A methionine stood out on the surface of the target, the MPN domain of the UPF0758 protein LCA_0852 from Latilactobacillus sakei subsp. sakei. It lay in a largely helical, hydrophobic patch with charged side chains around the edge, and an 88-residue minibinder was modelled against that patch. All structures and binding effects described here were model predictions, so experiments might show something different.

Target sequence: VVASSQMVGQRMIESLAGETQEQLLAVYLDVKNQIIQIKQLYLGTLNSSVAHPREVFKWAVQYSAAKFILVHNHPSGQLAPSTQDINFTKRIVNCGQLMGITCLDHLIIGSSQYLSLREEGYL

Starting binder sequence: MAKELIKKLMKLYEEIKDEGKDELIEDVLDVLNILLFQYPFKKDDEKKFEKMYDKAVDKYKSGKGRAELLKDLGELLRDVKEIIEKNQ

Folding the sequences together gives this model.
Amino acid sequence: VVASSQMVGQRMIESLAGETQEQLLAVYLDVKNQIIQIKQLYLGTLNSSVAHPREVFKWAVQYSAAKFILVHNHPSGQLAPSTQDINFTKRIVNCGQLMGITCLDHLIIGSSQYLSLREEGYL
Amino acid sequence: MAKELIKKLMKLYEEIKDEGKDELIEDVLDVLNILLFQYPFKKDDEKKFEKMYDKAVDKYKSGKGRAELLKDLGELLRDVKEIIEKNQ
Repeated sequence: VVASSQMVGQRMIESLAGETQEQLLAVYLDVKNQIIQIKQLYLGTLNSSVAHPREVFKWAVQYSAAKFILVHNHPSGQLAPSTQDINFTKRIVNCGQLMGITCLDHLIIGSSQYLSLREEGYL
Repeated sequence: MAKELIKKLMKLYEEIKDEGKDELIEDVLDVLNILLFQYPFKKDDEKKFEKMYDKAVDKYKSGKGRAELLKDLGELLRDVKEIIEKNQ
């Protein structure tokens, strides 16, 4: 049961240890905050031409998710979100509000730390 | 879900048209794309809506022809709503 961004952040730090490429994942959750699936959505630098809301929500619907957390890593270890990270997340949050499948947060995973866009006030 | 979603999109469209809330255009296009991708339209309707959607997106990205964009978007939303409501 996922109770906090810290739980997901720590798990994803461990899961993504040693990865050399950026990737975008979604942690899909049911109404009881149990993880249904962790799905890699995209491998490579996040940009608007390949990371599209319909792919995020395609899997959200297929898994019958009530909510989800976006996760992506910075192999450099830097936690600061790019403008593209922030803009993409805002698009996803807006779509989720309209569709009733809530995007709870977006976590940026570094080497031993994570940054929560929600906790840092970007969302 | 589809019926409620298309009603929400129509409401946002009216806010864009009547109140100038153009910041909502991208949200309407994004959610409409999700709806069109997931709803099981008949093949002829699917082709029609895909063409209409692509045309609206092209006009949106160009940044020119707001009136033509809203006309096309309104026609698309109305046609989609009609199909979804008839099948529900």

The methionine was target M99. The binder's first helix met it and the neighboring L98, while the second helix ran across the site from target R91 to target V61. Each candidate carried swaps made in the reference, meaning the best design up to that point, and was compared with it.

## Candidate 1: L5→E + D30→L

Binder L5, in the first helix, rested against target M99. Binder D30, in the second, formed a salt bridge with target R91 and touched C95. In terms of predicted binding, L5→E + D30→L was a large step backward from the reference.

The candidate could not be placed on the target with confidence. It put a charge beside a hydrophobic residue and removed an arginine's charged partner, and either change could have been responsible.

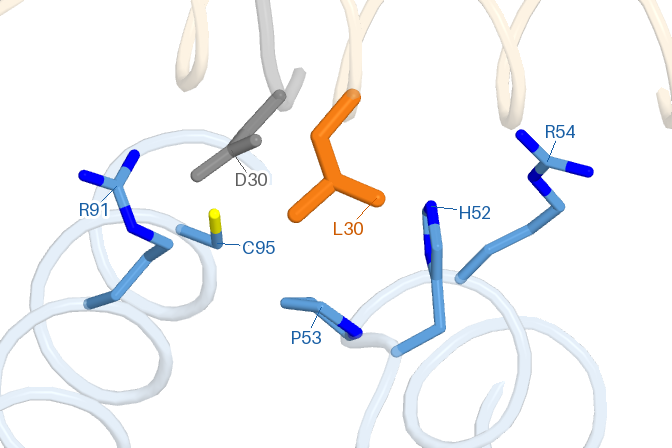
D30→L near target P53, R91 and C95, with the old side chain in gray, the new one in orange and target residues in blue. These views use one predicted model apiece and draw its polar contacts as dashes; some don't hold up in repeat predictions, and the text doesn't count them.

## Candidate 2: L35→I

Binder L35 sat in the second helix without any lasting contact with the target. Binding was computed for L35→I, which neither helped nor hurt, so the reference stayed as it was.

Isoleucine made no steady contact either. Exchanging similar hydrophobic residues outside the interface probably changed little that the target could sense.

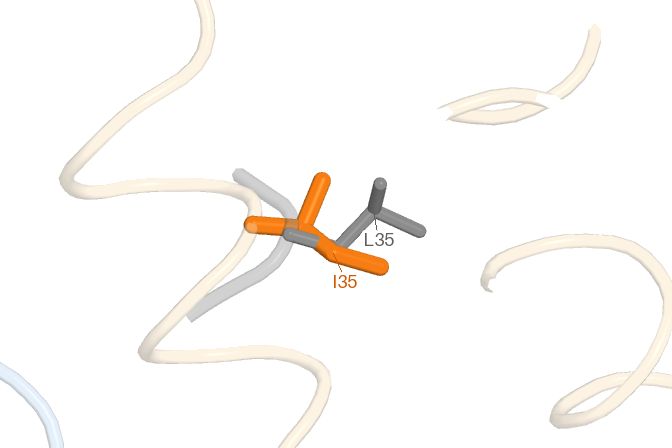
L35→I, with no target residue close enough to be drawn.

## Candidate 3: L5→M + N33→R

Binder L5 touched target M99, and binder N33, in the second helix, lay against target H52. With L5→M + N33→R, the binder was predicted to grip the target far worse.

No reliable bound arrangement emerged. Methionine is more flexible than leucine, and arginine may have brought an unwelcome positive charge near target R54, but the effects could not be separated.

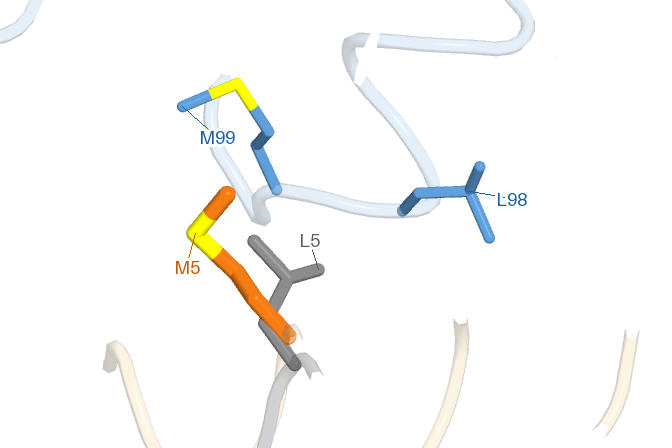
L5→M beside target L98 and M99.

## Candidate 4: V31→F

Binder V31, in the second helix, nestled against target C95 and L98. For modelled binding, V31→F was a major setback relative to the reference.

The binder's position became uncertain. Both side chains are hydrophobic, so size was the likelier problem: a phenyl ring needs much more room than valine and may have held the helix away from the surface.

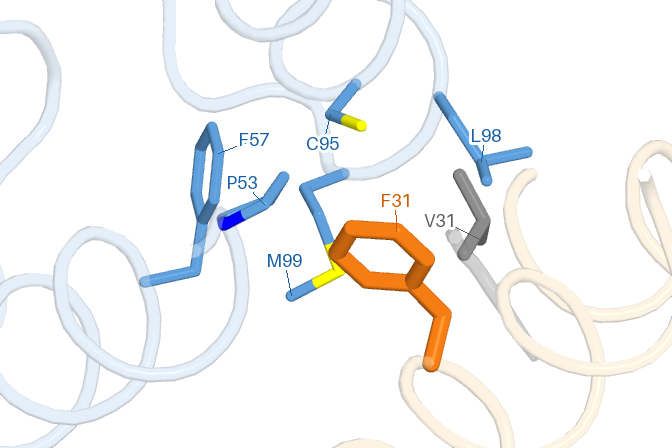
V31→F among target F57, C95, L98 and M99.

## Candidate 5: E26→Q + D30→T

Binder E26 and D30, both in the second helix, each formed a salt bridge with target R91. Binding was modelled for E26→Q + D30→T, which hurt it.

Q26 only grazed R91, while T30 hydrogen-bonded to R91 and touched target P53 and C95. Elsewhere, binder D27 lost its hydrogen bond and packing with target N94, and binder I34 lost contact with C95. A neutral hydrogen bond apparently did not make up for the lost charge pairing and the disturbed neighbors, although neither swap was isolated here.

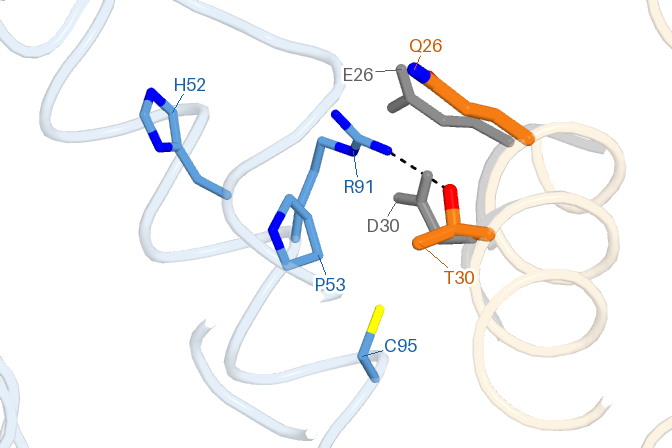
E26→Q + D30→T with target P53, R91 and C95.

## Candidate 6: I34→M

Binder I34 projected from the second helix into the middle of the site, meeting target P53, R54, F57, C95 and M99. With I34→M, the binder's predicted grip was far weaker.

There was no dependable pose to inspect. Methionine kept the hydrophobic character but replaced a compact, branched side chain with a long, flexible one, which probably filled the hollow less well.

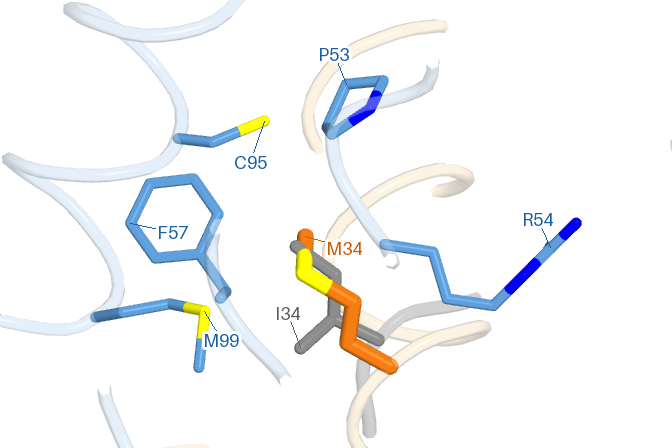
I34→M surrounded by target P53, R54, F57, C95 and M99.

## Candidate 7: I34→L

The next swap, I34→L, kept the size of the binder residue lying between target P53, F57 and M99. In terms of computed binding, it fell far behind the reference.

Again the binder found no convincing placement. Isoleucine branches at the first side-chain carbon and leucine one carbon farther out, so the result suggested that this hollow was sensitive to shape even at equal volume.

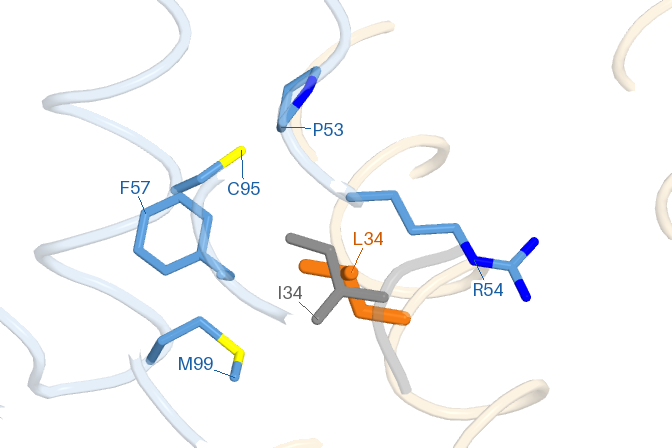
I34→L with target P53, R54, F57, C95 and M99.

## Candidate 8: V31→I

V31→I added a single carbon to the binder side chain facing target C95 and L98. Binding was predicted for this swap, which hurt it severely.

The bound geometry was unresolved. Isoleucine retains valine's branching near the backbone, so this result, taken with phenylalanine's, pointed to very little spare room at position 31.

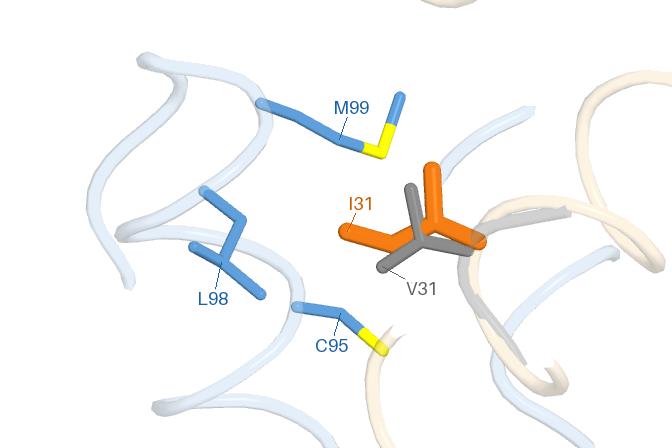
V31→I next to target C95, L98 and M99.

## Candidate 9: E26→Y + N33→Y

Binder E26 paired with target R91, and binder N33 touched target H52. With E26→Y + N33→Y, the binder was expected to hold the target less well.

The model offered no trustworthy contacts for either tyrosine. The lost salt bridge or the bulk of the rings at the polar edge of the site might have contributed.

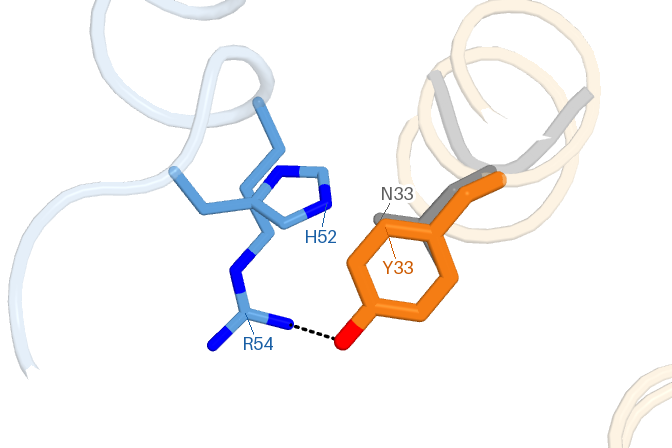
N33→Y near target H52 and R54.

## Candidate 10: D30→I + I34→F

Binder D30 bridged to target R91, while binder I34 occupied the central hollow. In predicted binding, D30→I + I34→F was a step down from the reference.

The complex was too uncertain to read in detail. The decline was consistent with earlier candidates that removed the aspartate's charge or altered the isoleucine's shape, but it could not be assigned to either swap.

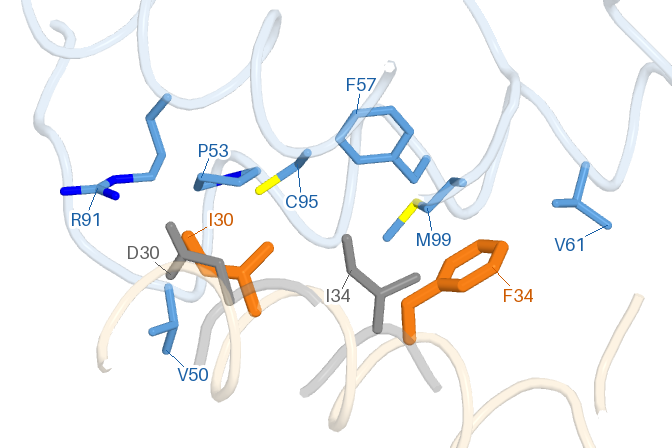
D30→I + I34→F with target P53, F57, R91, C95 and M99.

## Candidate 11: Q38→I

Binder Q38, in the second helix, hydrogen-bonded to the backbone of target F57 and leaned on V61. Binding was computed for Q38→I, which helped it, and this candidate became the reference.

I38 gave up the hydrogen bond and settled against target K58. Lysine has a hydrocarbon stem beneath its charged tip, and that stem may have suited a nonpolar partner. A hydrogen bond can also be worth little when its polar groups must first shed water.

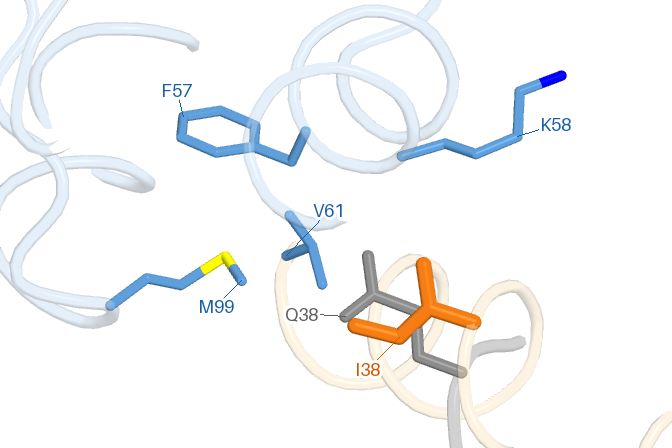
Q38→I beside target F57, K58 and V61.

## Candidate 12: E26→Q

In the new reference, binder E26 only brushed target R91. With E26→Q, the binder was predicted to grip the target better, and the swap was carried forward alongside I38.

Q26 touched R91 just as lightly, so the contacts did not explain the gain. The result did hint that D30→T had been the costly part of candidate 5, though that candidate still had glutamine at position 38.

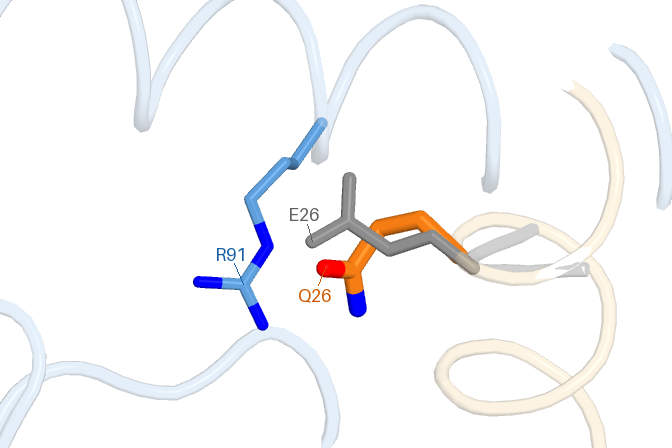
E26→Q near target R91.

## Candidate 13: I34→K

Binder I34 still lay among target P53, R54, F57, C95 and M99. In terms of modelled binding, I34→K was a large loss against the reference.

No credible bound pose was found. In the old arrangement, lysine would have carried a positive charge into a mostly nonpolar hollow beside R54, probably adding a burial penalty to the loss of isoleucine's shape.

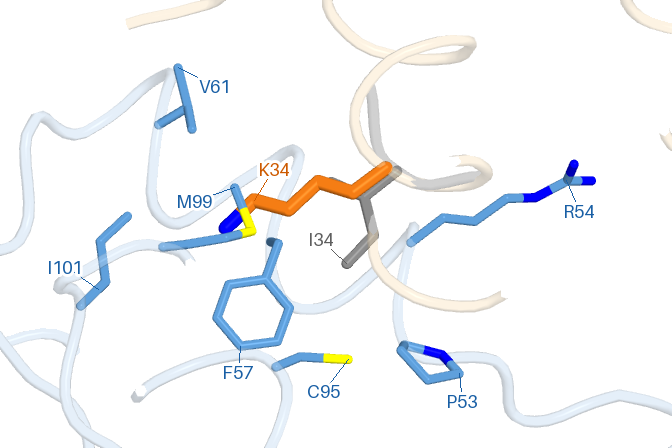
I34→K laid onto the earlier design's pose, with target P53, R54, F57, C95 and M99.

## Candidate 14: L12→I

Binder L12, in the first helix, lay against target L98. Binding was modelled for L12→I, which neither helped nor hurt, and leucine was retained.

I12 kept the contact with L98. This more peripheral spot seemed to accept either branching pattern, in contrast to binder position 34.

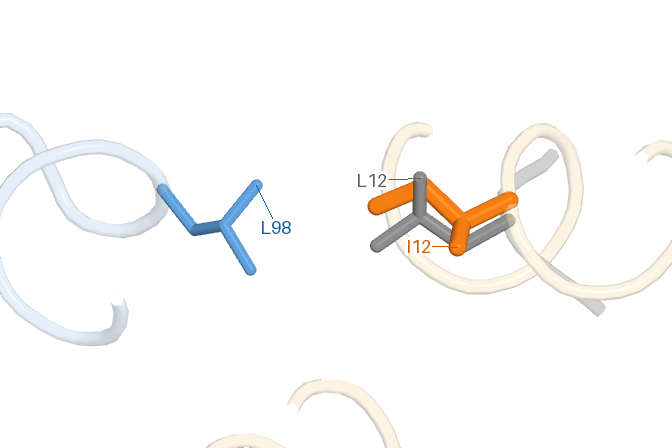
L12→I against target L98.

## Candidate 15: L5→Y

Binder L5 made a hydrophobic contact with target M99. With L5→Y, the binder's computed hold on the target was weaker.

Y5 still touched M99 and added a hydrogen bond to its backbone, so the contacts alone did not account for the loss. Accommodating a larger ring with a polar tip may have cost more than the bond returned.

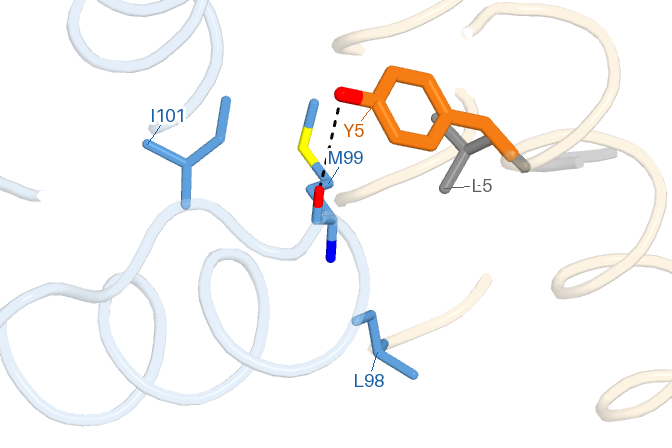
L5→Y near target L98, M99 and I101.

## Candidate 16: V31→F

V31→F was tried again, now in the reference carrying Q26 and I38, where binder V31 still met target C95 and L98. For predicted binding, it was a long step backward.

This time the contacts could be read: F31 touched target L98 and M99 but no longer C95. The ring apparently could not fit where valine had sat, supporting the idea of a tight space.

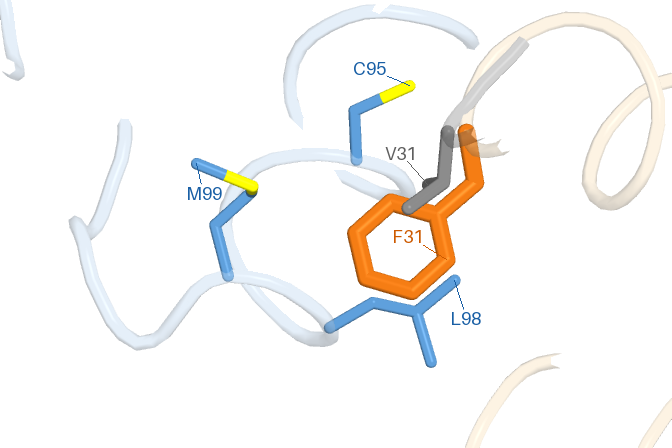
V31→F with target C95, L98 and M99.

## Candidate 17: L35→I + F37→Y

Binder L35 had no stable target contact, while binder F37, also in the second helix, lay across target R54, E55 and K58 in this reference. Binding was computed for L35→I + F37→Y, which helped it, and both swaps were kept.

Y37 preserved the ring's contacts and added a hydrogen bond to E55, and binder I38 gained contact with target V61. I35 stayed out of the interface. Since L35→I alone had been neutral in the starting design, tyrosine was the likelier source of the gain, its hydroxyl suiting the charged rim, but it was never tested alone.

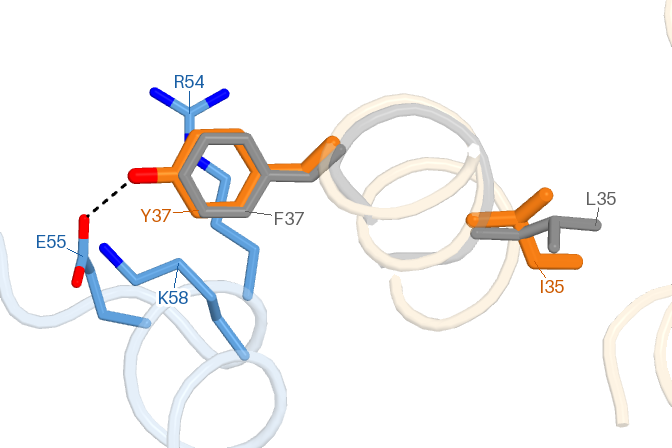
L35→I + F37→Y with target R54, E55 and K58.

## The final design and the target's preferences

Candidate 17 was the best design overall, carrying E26→Q + L35→I + F37→Y + Q38→I. It was predicted to bind far better than the starting design, and its interface was modelled with confidence.

Final binder sequence: MAKELIKKLMKLYEEIKDEGKDELIQDVLDVLNIILYIYPFKKDDEKKFEKMYDKAVDKYKSGKGRAELLKDLGELLRDVKEIIEKNQ

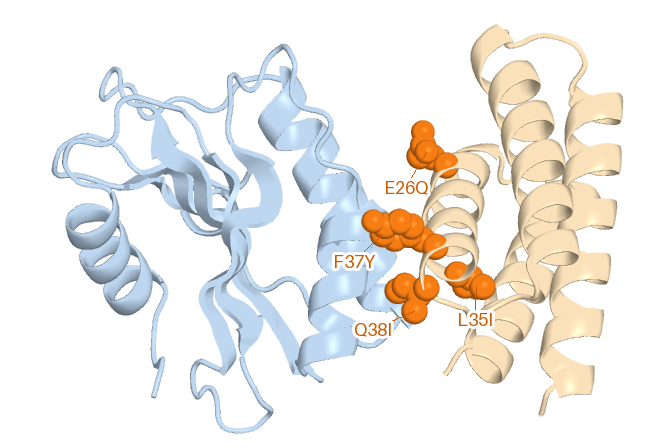
The whole final complex, with the target in pale blue, the binder in pale orange and the side chains that differ from the start as orange spheres.

The predictions favored a closely fitted hydrophobic center on the binder's second helix: isoleucine at 34, in the hollow lined by target P53, R54, F57, C95 and M99, and valine at 31, against target C95 and L98. On the first helix, they favored leucine at 5 against target M99 and accepted leucine or isoleucine at 12 against target L98.

Around that center, the favored binder had aspartate at 30 to pair with target R91, though that residue was only ever replaced alongside another. It also had neutral glutamine at 26, tyrosine at 37 to reach target E55, and isoleucine at 38 against target K58 and V61. Hydrogen bonds from binder K8 to the backbone of target L98, and from binder D27 to target N94, were present too, but neither position was varied.

The predictions argued against extra bulk at binder position 31, against every change of shape or charge tried at 34, and against tyrosine at 5. Overall, they favored keeping the compact hydrophobic center intact and making adjustments at the rim.